User: The target is a STAS domain-containing protein from Paracoccaceae, possibly just one domain of it.

Its sequence: MVSGISLPENLDLGGASAFAEQLLGLRGENLGLDASAVQRLSGVGLEVLVAAALQWRADGKALEIIGWSEAALQALETLGASPSELFDEV

The starting nanobody: EVQLQASGGGLVQAGGSLRLSCAASRSLSDFFLMGWYRQAPGKQRELVASIFRGGGPLYPDSVKGRFAISRDNAENTVYLQMNSLKPEDTAVYYCNTVRRGLREFWGQGTQVTVSS

Predicted starting complex, target first:
């Protein structure tokens, strides 16, 4: 079973904490995250996404992030990462 | 395979400082995320500091302004400088790195004890 939600526009200091709490409530199922609306992604926001991906893997469930906005891609590049490096299995 | 060797813990008086070291068996450029966690008796492990390969460091409010994470790429070592230590900082401290594909690696813990 696959559920999906949109990432918030602001995955920065305040938005990241609220989103982390939302994710805890969705554990137990495969989950898709739509990154197309993201306007700001900070290091705190990326930490939340990395932690979530690790948690879903530990739960034996899939977490997929798709549709990365241009702003999000730029933020990832600035932080030294790319979607495929971080979230695709090799 | 990645090996992480954490060291530098010990007993220190409140208000004092310690510097933890985490030596990696591979170049730090192989890790997109490096961090320090701690676990006090009866508590869950919590993040204390992290740093992305391309980004500045991140800290929870409980240590912000007192702790500083840094790295030395030439020595393949990540550091945690801990200042103004409080008894509440007493814990086992662990370093962690994350490689491509979200592959995590953890060091052995090093005990930090802060006496009043």
């Amino acid at each position: 079973m696959v559920s999906g939600i949109s990432l918030p526009e602001n995955l920065d200091l305040g938005g990241a904490s609220a989103f982390a709490e939302q994710l805890l409530g969705l554990r137990g199922e495969n989950l898709g995250l739509d990154a197309s609306a993201v306007q700001r992604l900070s290091g705190v926001g990326l930490e939340v996404l990395v932690a979530a991906a690790l948690q879903w893997r530990a739960d034996g469930k899939a977490l997929e992030i798709i549709g990365w906005s241009e702003a999000a891609l730029q933020a990832l590049e600035t932080l030294g990462a790319s979607p495929s490096e971080l979230f695709d299995e090799v | 395979e990645v090996q992480l060797q954490a060291s530098g813990g010990g007993l220190v008086q409140a208000g004092g400082s310690l510097r933890l070291s985490c030596a990696a068996s591979r170049s730090l450029s192989d890790f997109f995320l490096m961090g320090w966690y701690r676990q006090a008796p009866g508590k869950q492990r919590e993040l204390v500091a992290s740093i992305f390969r391309g980004g500045g460091p991140l800290y929870p409010d409980s240590v912000k302004g007192r702790f500083a994470i840094s790295r030395d790429n030439a020595e393949n070592t990540v550091y945690l400088q801990m200042n103004s230590l409080k008894p509440e900082d007493t814990a086992v401290y662990y370093c962690n790195t994350v490689r491509r594909g979200l592959r995590e690696f953890w060091g052995q813990g090093t005990q930090v004890t802060v006496s009043s």

Where is the site?

Reply: It spans helical target residues within G43–R57, T78–L79 and E85–F87, plus nearby loops. Numbering is sequential along each chain, including the nanobody. All structures and binding effects here are computed predictions, not laboratory measurements. Each round mutates the template, the best design so far.

User: Does R100K, in CDR3, leave less affinity than the start?

Reply: No, predicted affinity is about the same. Both long, positive side chains rest against the target's E85, so either seems to serve. The template keeps arginine.

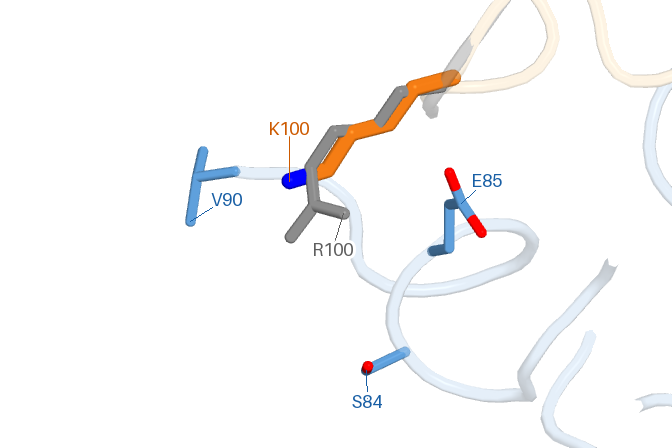
R100K near the target's S84, E85 and V90, with the old side chain gray, the new one orange and target residues blue. Here and below, any dashes link polar atoms that lie close in one sampled model; some don't hold up in repeat predictions, and the text doesn't count them.

User: Does F32V, in CDR1, gain or lose affinity?

Reply: It gains predicted affinity and becomes the template. Phenylalanine lies against the target's V50 and L86, valine against E85 and L86. The binder's F52 now reaches target V50, and its G101 and L102 form backbone hydrogen bonds with L86. The compact valine may let CDR3 settle closer.

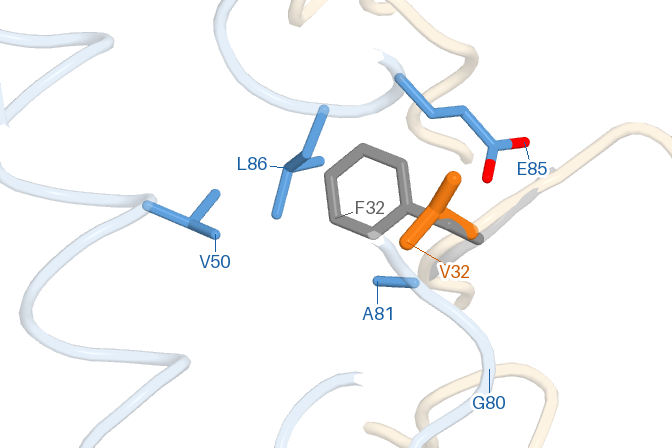
F32V with the target's V50, A81, E85 and L86.

User: What would you expect V32L to do to binding?

Reply: Probably weaken it greatly. The model cannot place this variant reliably. Valine's shape may suit the spot beside the target's E85 and L86, but size alone is no explanation, since the larger phenylalanine is tolerated.

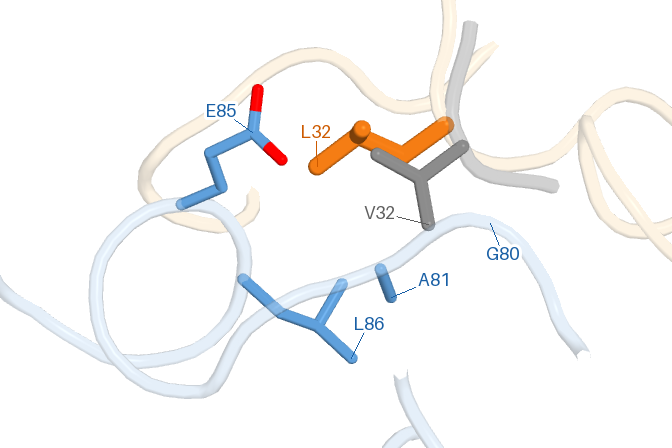
V32L with the target's A81, E85 and L86.

User: Does E104I, in CDR3, lower affinity?

Reply: Yes, sharply, in the prediction, and no dependable complex emerges. Glutamate leans on the target's L54, which might seem to suit isoleucine, so the contacts don't explain the loss.

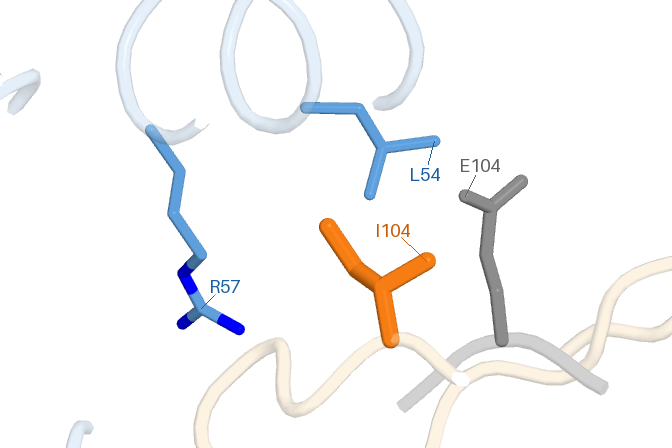
E104I with the target's L54 and R57.

User: Is F52L, in CDR2, a gain or a loss?

Reply: A large predicted loss, with the binder's placement uncertain. Phenylalanine covers the target's G43, L46, E47, V50 and L79. Leucine is also hydrophobic, but probably cannot fill this patch as a broad ring does.

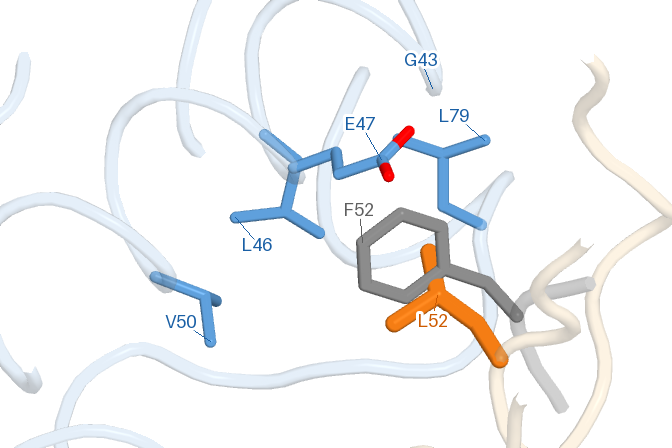
F52L with the target's G43, L46, E47, V50 and L79.

User: What should S50K, in CDR2, do?

Reply: Probably weaken binding a great deal. Serine only grazes the target's E47, whereas lysine forms a salt bridge with it, and the binder's L33 reaches target V50. However, the binder's F52 loses target V50, L102 loses target A53, and G101 loses its backbone bond to L86. Accommodating lysine seems to cost more than the charge pair returns.

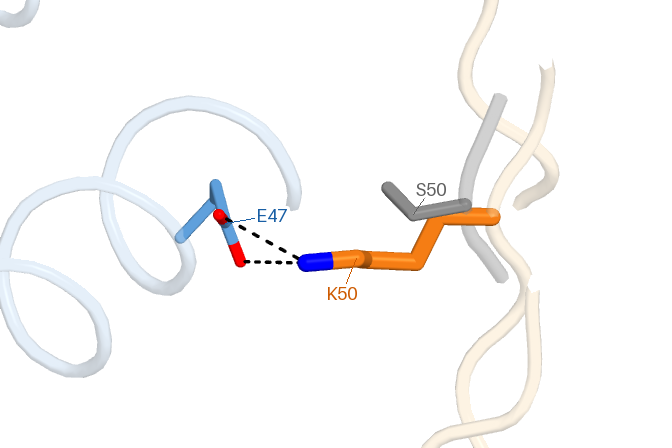
S50K with the target's E47.

User: Do V32F, G56A in CDR2 and R99A in CDR3 together reduce affinity?

Reply: Yes, predicted affinity falls. Phenylalanine trades the target's E85 for V50, A56 brushes target L79, and position 99 stays clear of the target. The binder's F52 loses target V50, L58 loses G43, and G101 loses its bond to L86. This partly reverses the second round, which suggests V32F contributes, though the effects can't be separated.

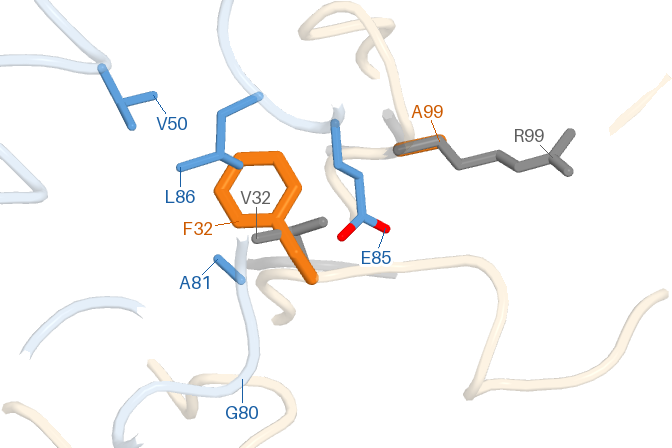
V32F and R99A with the target's V50, E85 and L86.

User: Does combining G54R in CDR2 with G101D and L102S in CDR3 gain or lose affinity?

Reply: It loses heavily in the prediction, yielding no trustworthy arrangement. In the template, the two glycines make backbone hydrogen bonds, G54 with the target's L79, and G101 with its R57, E85 and L86. The binder's L102 nestles among the target's V50, A53, L54, L86 and F87. Side chains might crowd the glycine sites, and serine offers little hydrophobic surface, but no one mutation can be blamed.

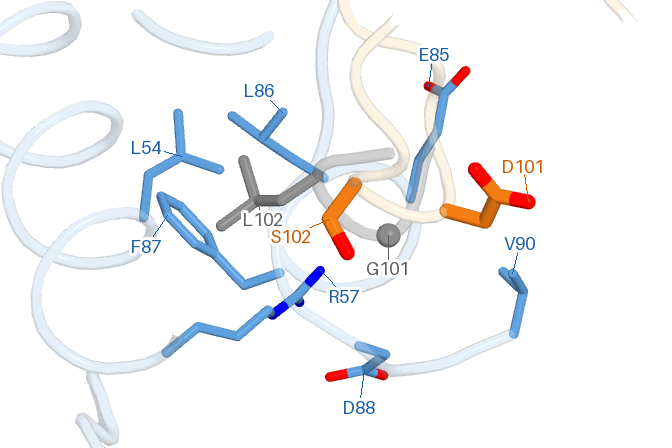
L102S and G101D laid onto the template's pose, with the target's L54, R57, E85, L86 and F87.

User: What do you expect from G55E, in CDR2?

Reply: Probably much weaker binding, with no clear docking position. Glycine just skims the target's T78 and L79. The turn may need its flexibility, or lack room for a charged side chain.

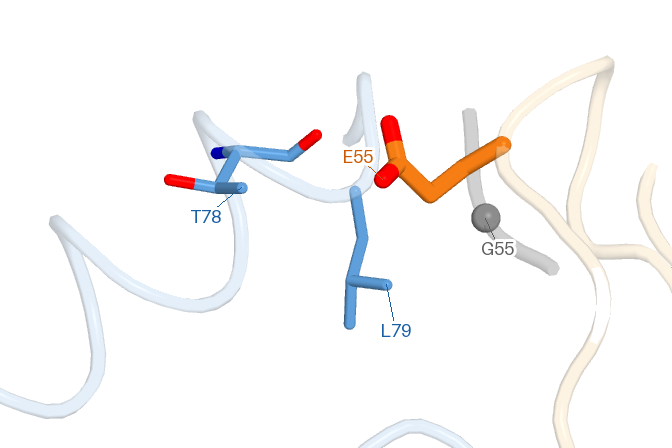
G55E with the target's T78 and L79.

User: Does the R53S variant, in CDR2, hold less affinity?

Reply: Yes, far less is predicted, and its position is unresolved. Arginine hydrogen-bonds to the backbone of the target's G80 and forms a salt bridge with E85. Serine is uncharged and probably too short to span them.

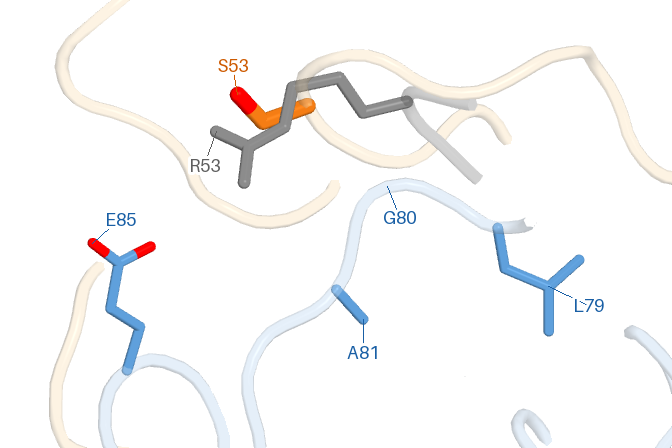
R53S with the target's G80 and E85.

User: Does L58F, in CDR2, gain or lose?

Reply: It loses much predicted affinity, and the model settles on no convincing fit. Leucine sits against the target's G43 and V44, where a rigid ring may be too bulky.

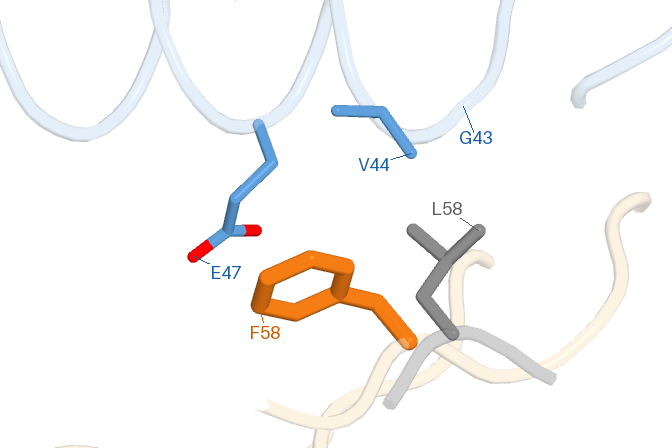
L58F with the target's G43, V44 and E47.

User: What would R53Y do?

Reply: Probably weaken binding severely, leaving the complex ill-defined. Tyrosine can donate a hydrogen bond, as arginine does to the target's G80, but cannot form the salt bridge with E85. Together with the serine result, this suggests positive charge matters here.

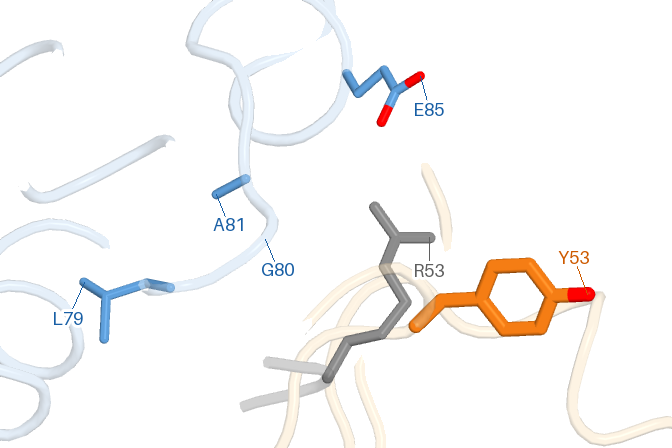
R53Y with the target's G80 and E85.

User: Is affinity lower with F52D?

Reply: Yes, predicted affinity is far lower. The nanobody docks differently, with aspartate forming a salt bridge to the target's R57. The ring's former patch, largely nonpolar and including the target's acidic E47, is presumably a poor home for a negative charge.

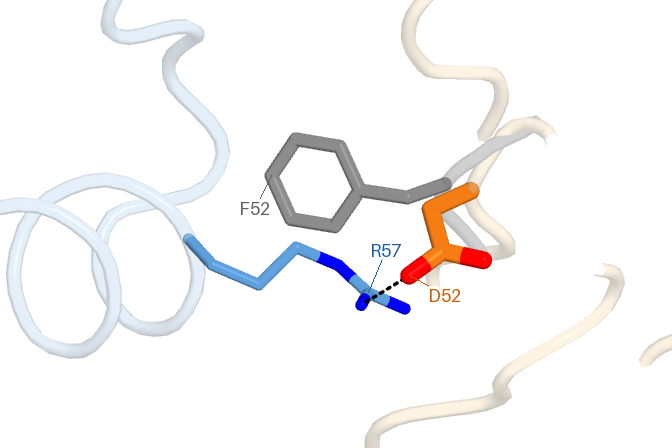
F52D with the target's R57, the old binder laid onto the new pose.

User: Is G54Y a gain or a loss?

Reply: A steep predicted loss, without a credible binding mode. Glycine bonds backbone to backbone with the target's L79, a close approach that a bulky side chain may obstruct.

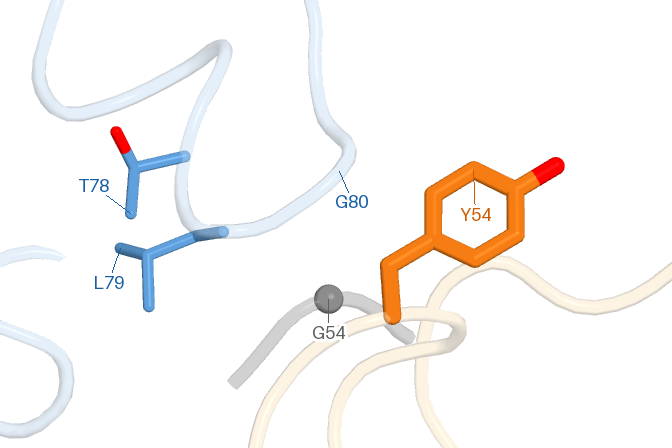
G54Y with the target's T78, L79 and G80.

User: What would you expect of R99G?

Reply: Probably stronger binding, and it becomes the template. Arginine has no lasting target contact, and glycine only brushes the target's L86. The binder's V32 gains target A81, while F52 and L102 lose target V50. These shifts don't clearly explain the gain; perhaps glycine lets CDR3 bend more comfortably.

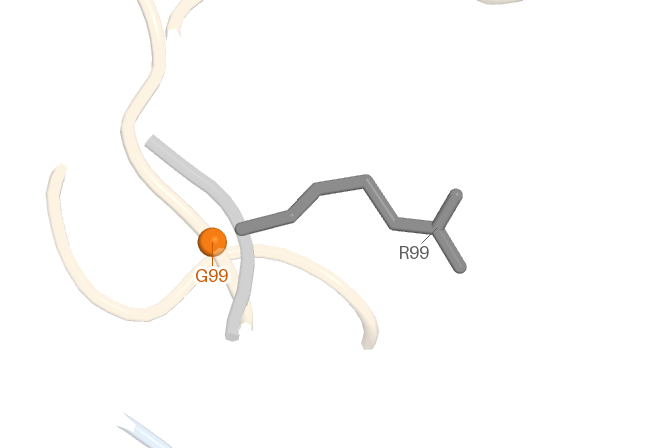
R99G, with no target residue close enough to draw.

User: Do P57T and L58V in CDR2, with V98I in CDR3, leave less affinity?

Reply: No, predicted affinity rises, and all three are carried forward. Binder position 57 stays off the target. V58 keeps leucine's contacts with the target's G43 and V44 and adds E47. I98 presses on target V50, which valine only grazes. The binder's L33 also reaches E47, and L102 regains V50. Snugger packing is plausible, but no single mutation can take the credit.

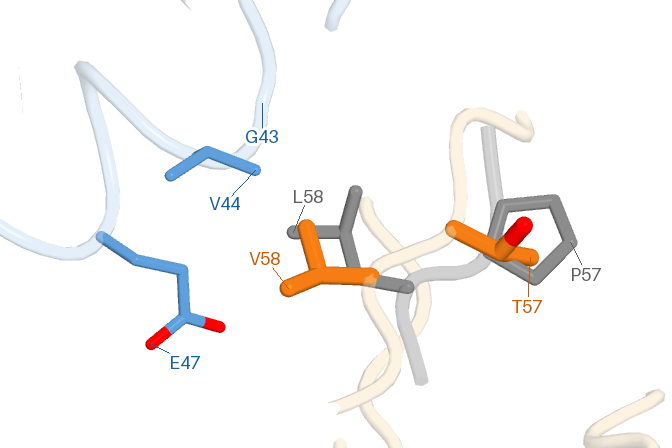
L58V and P57T with the target's G43, V44 and E47.

User: Which design is best overall?

Reply: That last one, carrying F32V, P57T, L58V, V98I and R99G. It is predicted to bind far better than the start, with a confidently modelled interface.

Its sequence: EVQLQASGGGLVQAGGSLRLSCAASRSLSDFVLMGWYRQAPGKQRELVASIFRGGGTVYPDSVKGRFAISRDNAENTVYLQMNSLKPEDTAVYYCNTIGRGLREFWGQGTQVTVSS

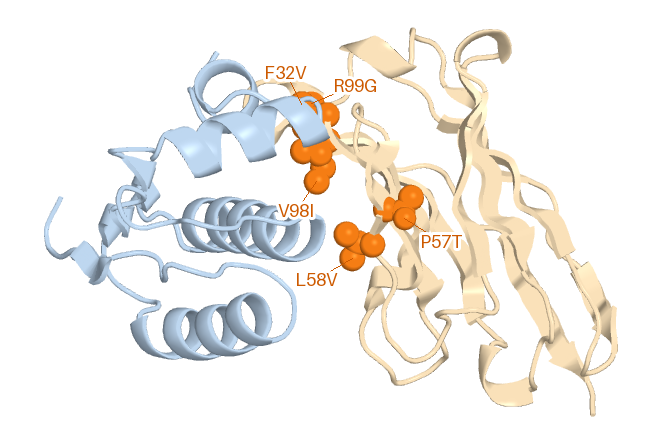
The final complex, target pale blue and binder pale orange, with side chains that differ from the start as orange spheres.

User: So what does this target want from a binder?

Reply: The predictions favor hydrophobic side chains of the right shape: the binder's F52 ring over the target's G43, L46, E47 and L79, its V32 beside A81, E85 and L86, and its L102 in the patch running from target V50 to F87. The binder's V58 and I98 fit too, though they, like L102, are only tested in combination.

They also favor the binder's R53 for the target's G80 and E85, small S50 to hydrogen-bond with E47, and E104 against target L54. Binder position 100 accepts arginine or lysine. Glycine is preferred at binder positions 54, 55 and 99, and probably 101, with 54 and 101 bonding to the target's backbone.

They argue against leucine at binder positions 32 or 52, rings at 54 or 58, and removing the charge at 53 or 104. A new salt bridge is no safeguard either: S50K and F52D each make one, yet both are predicted to bind far worse.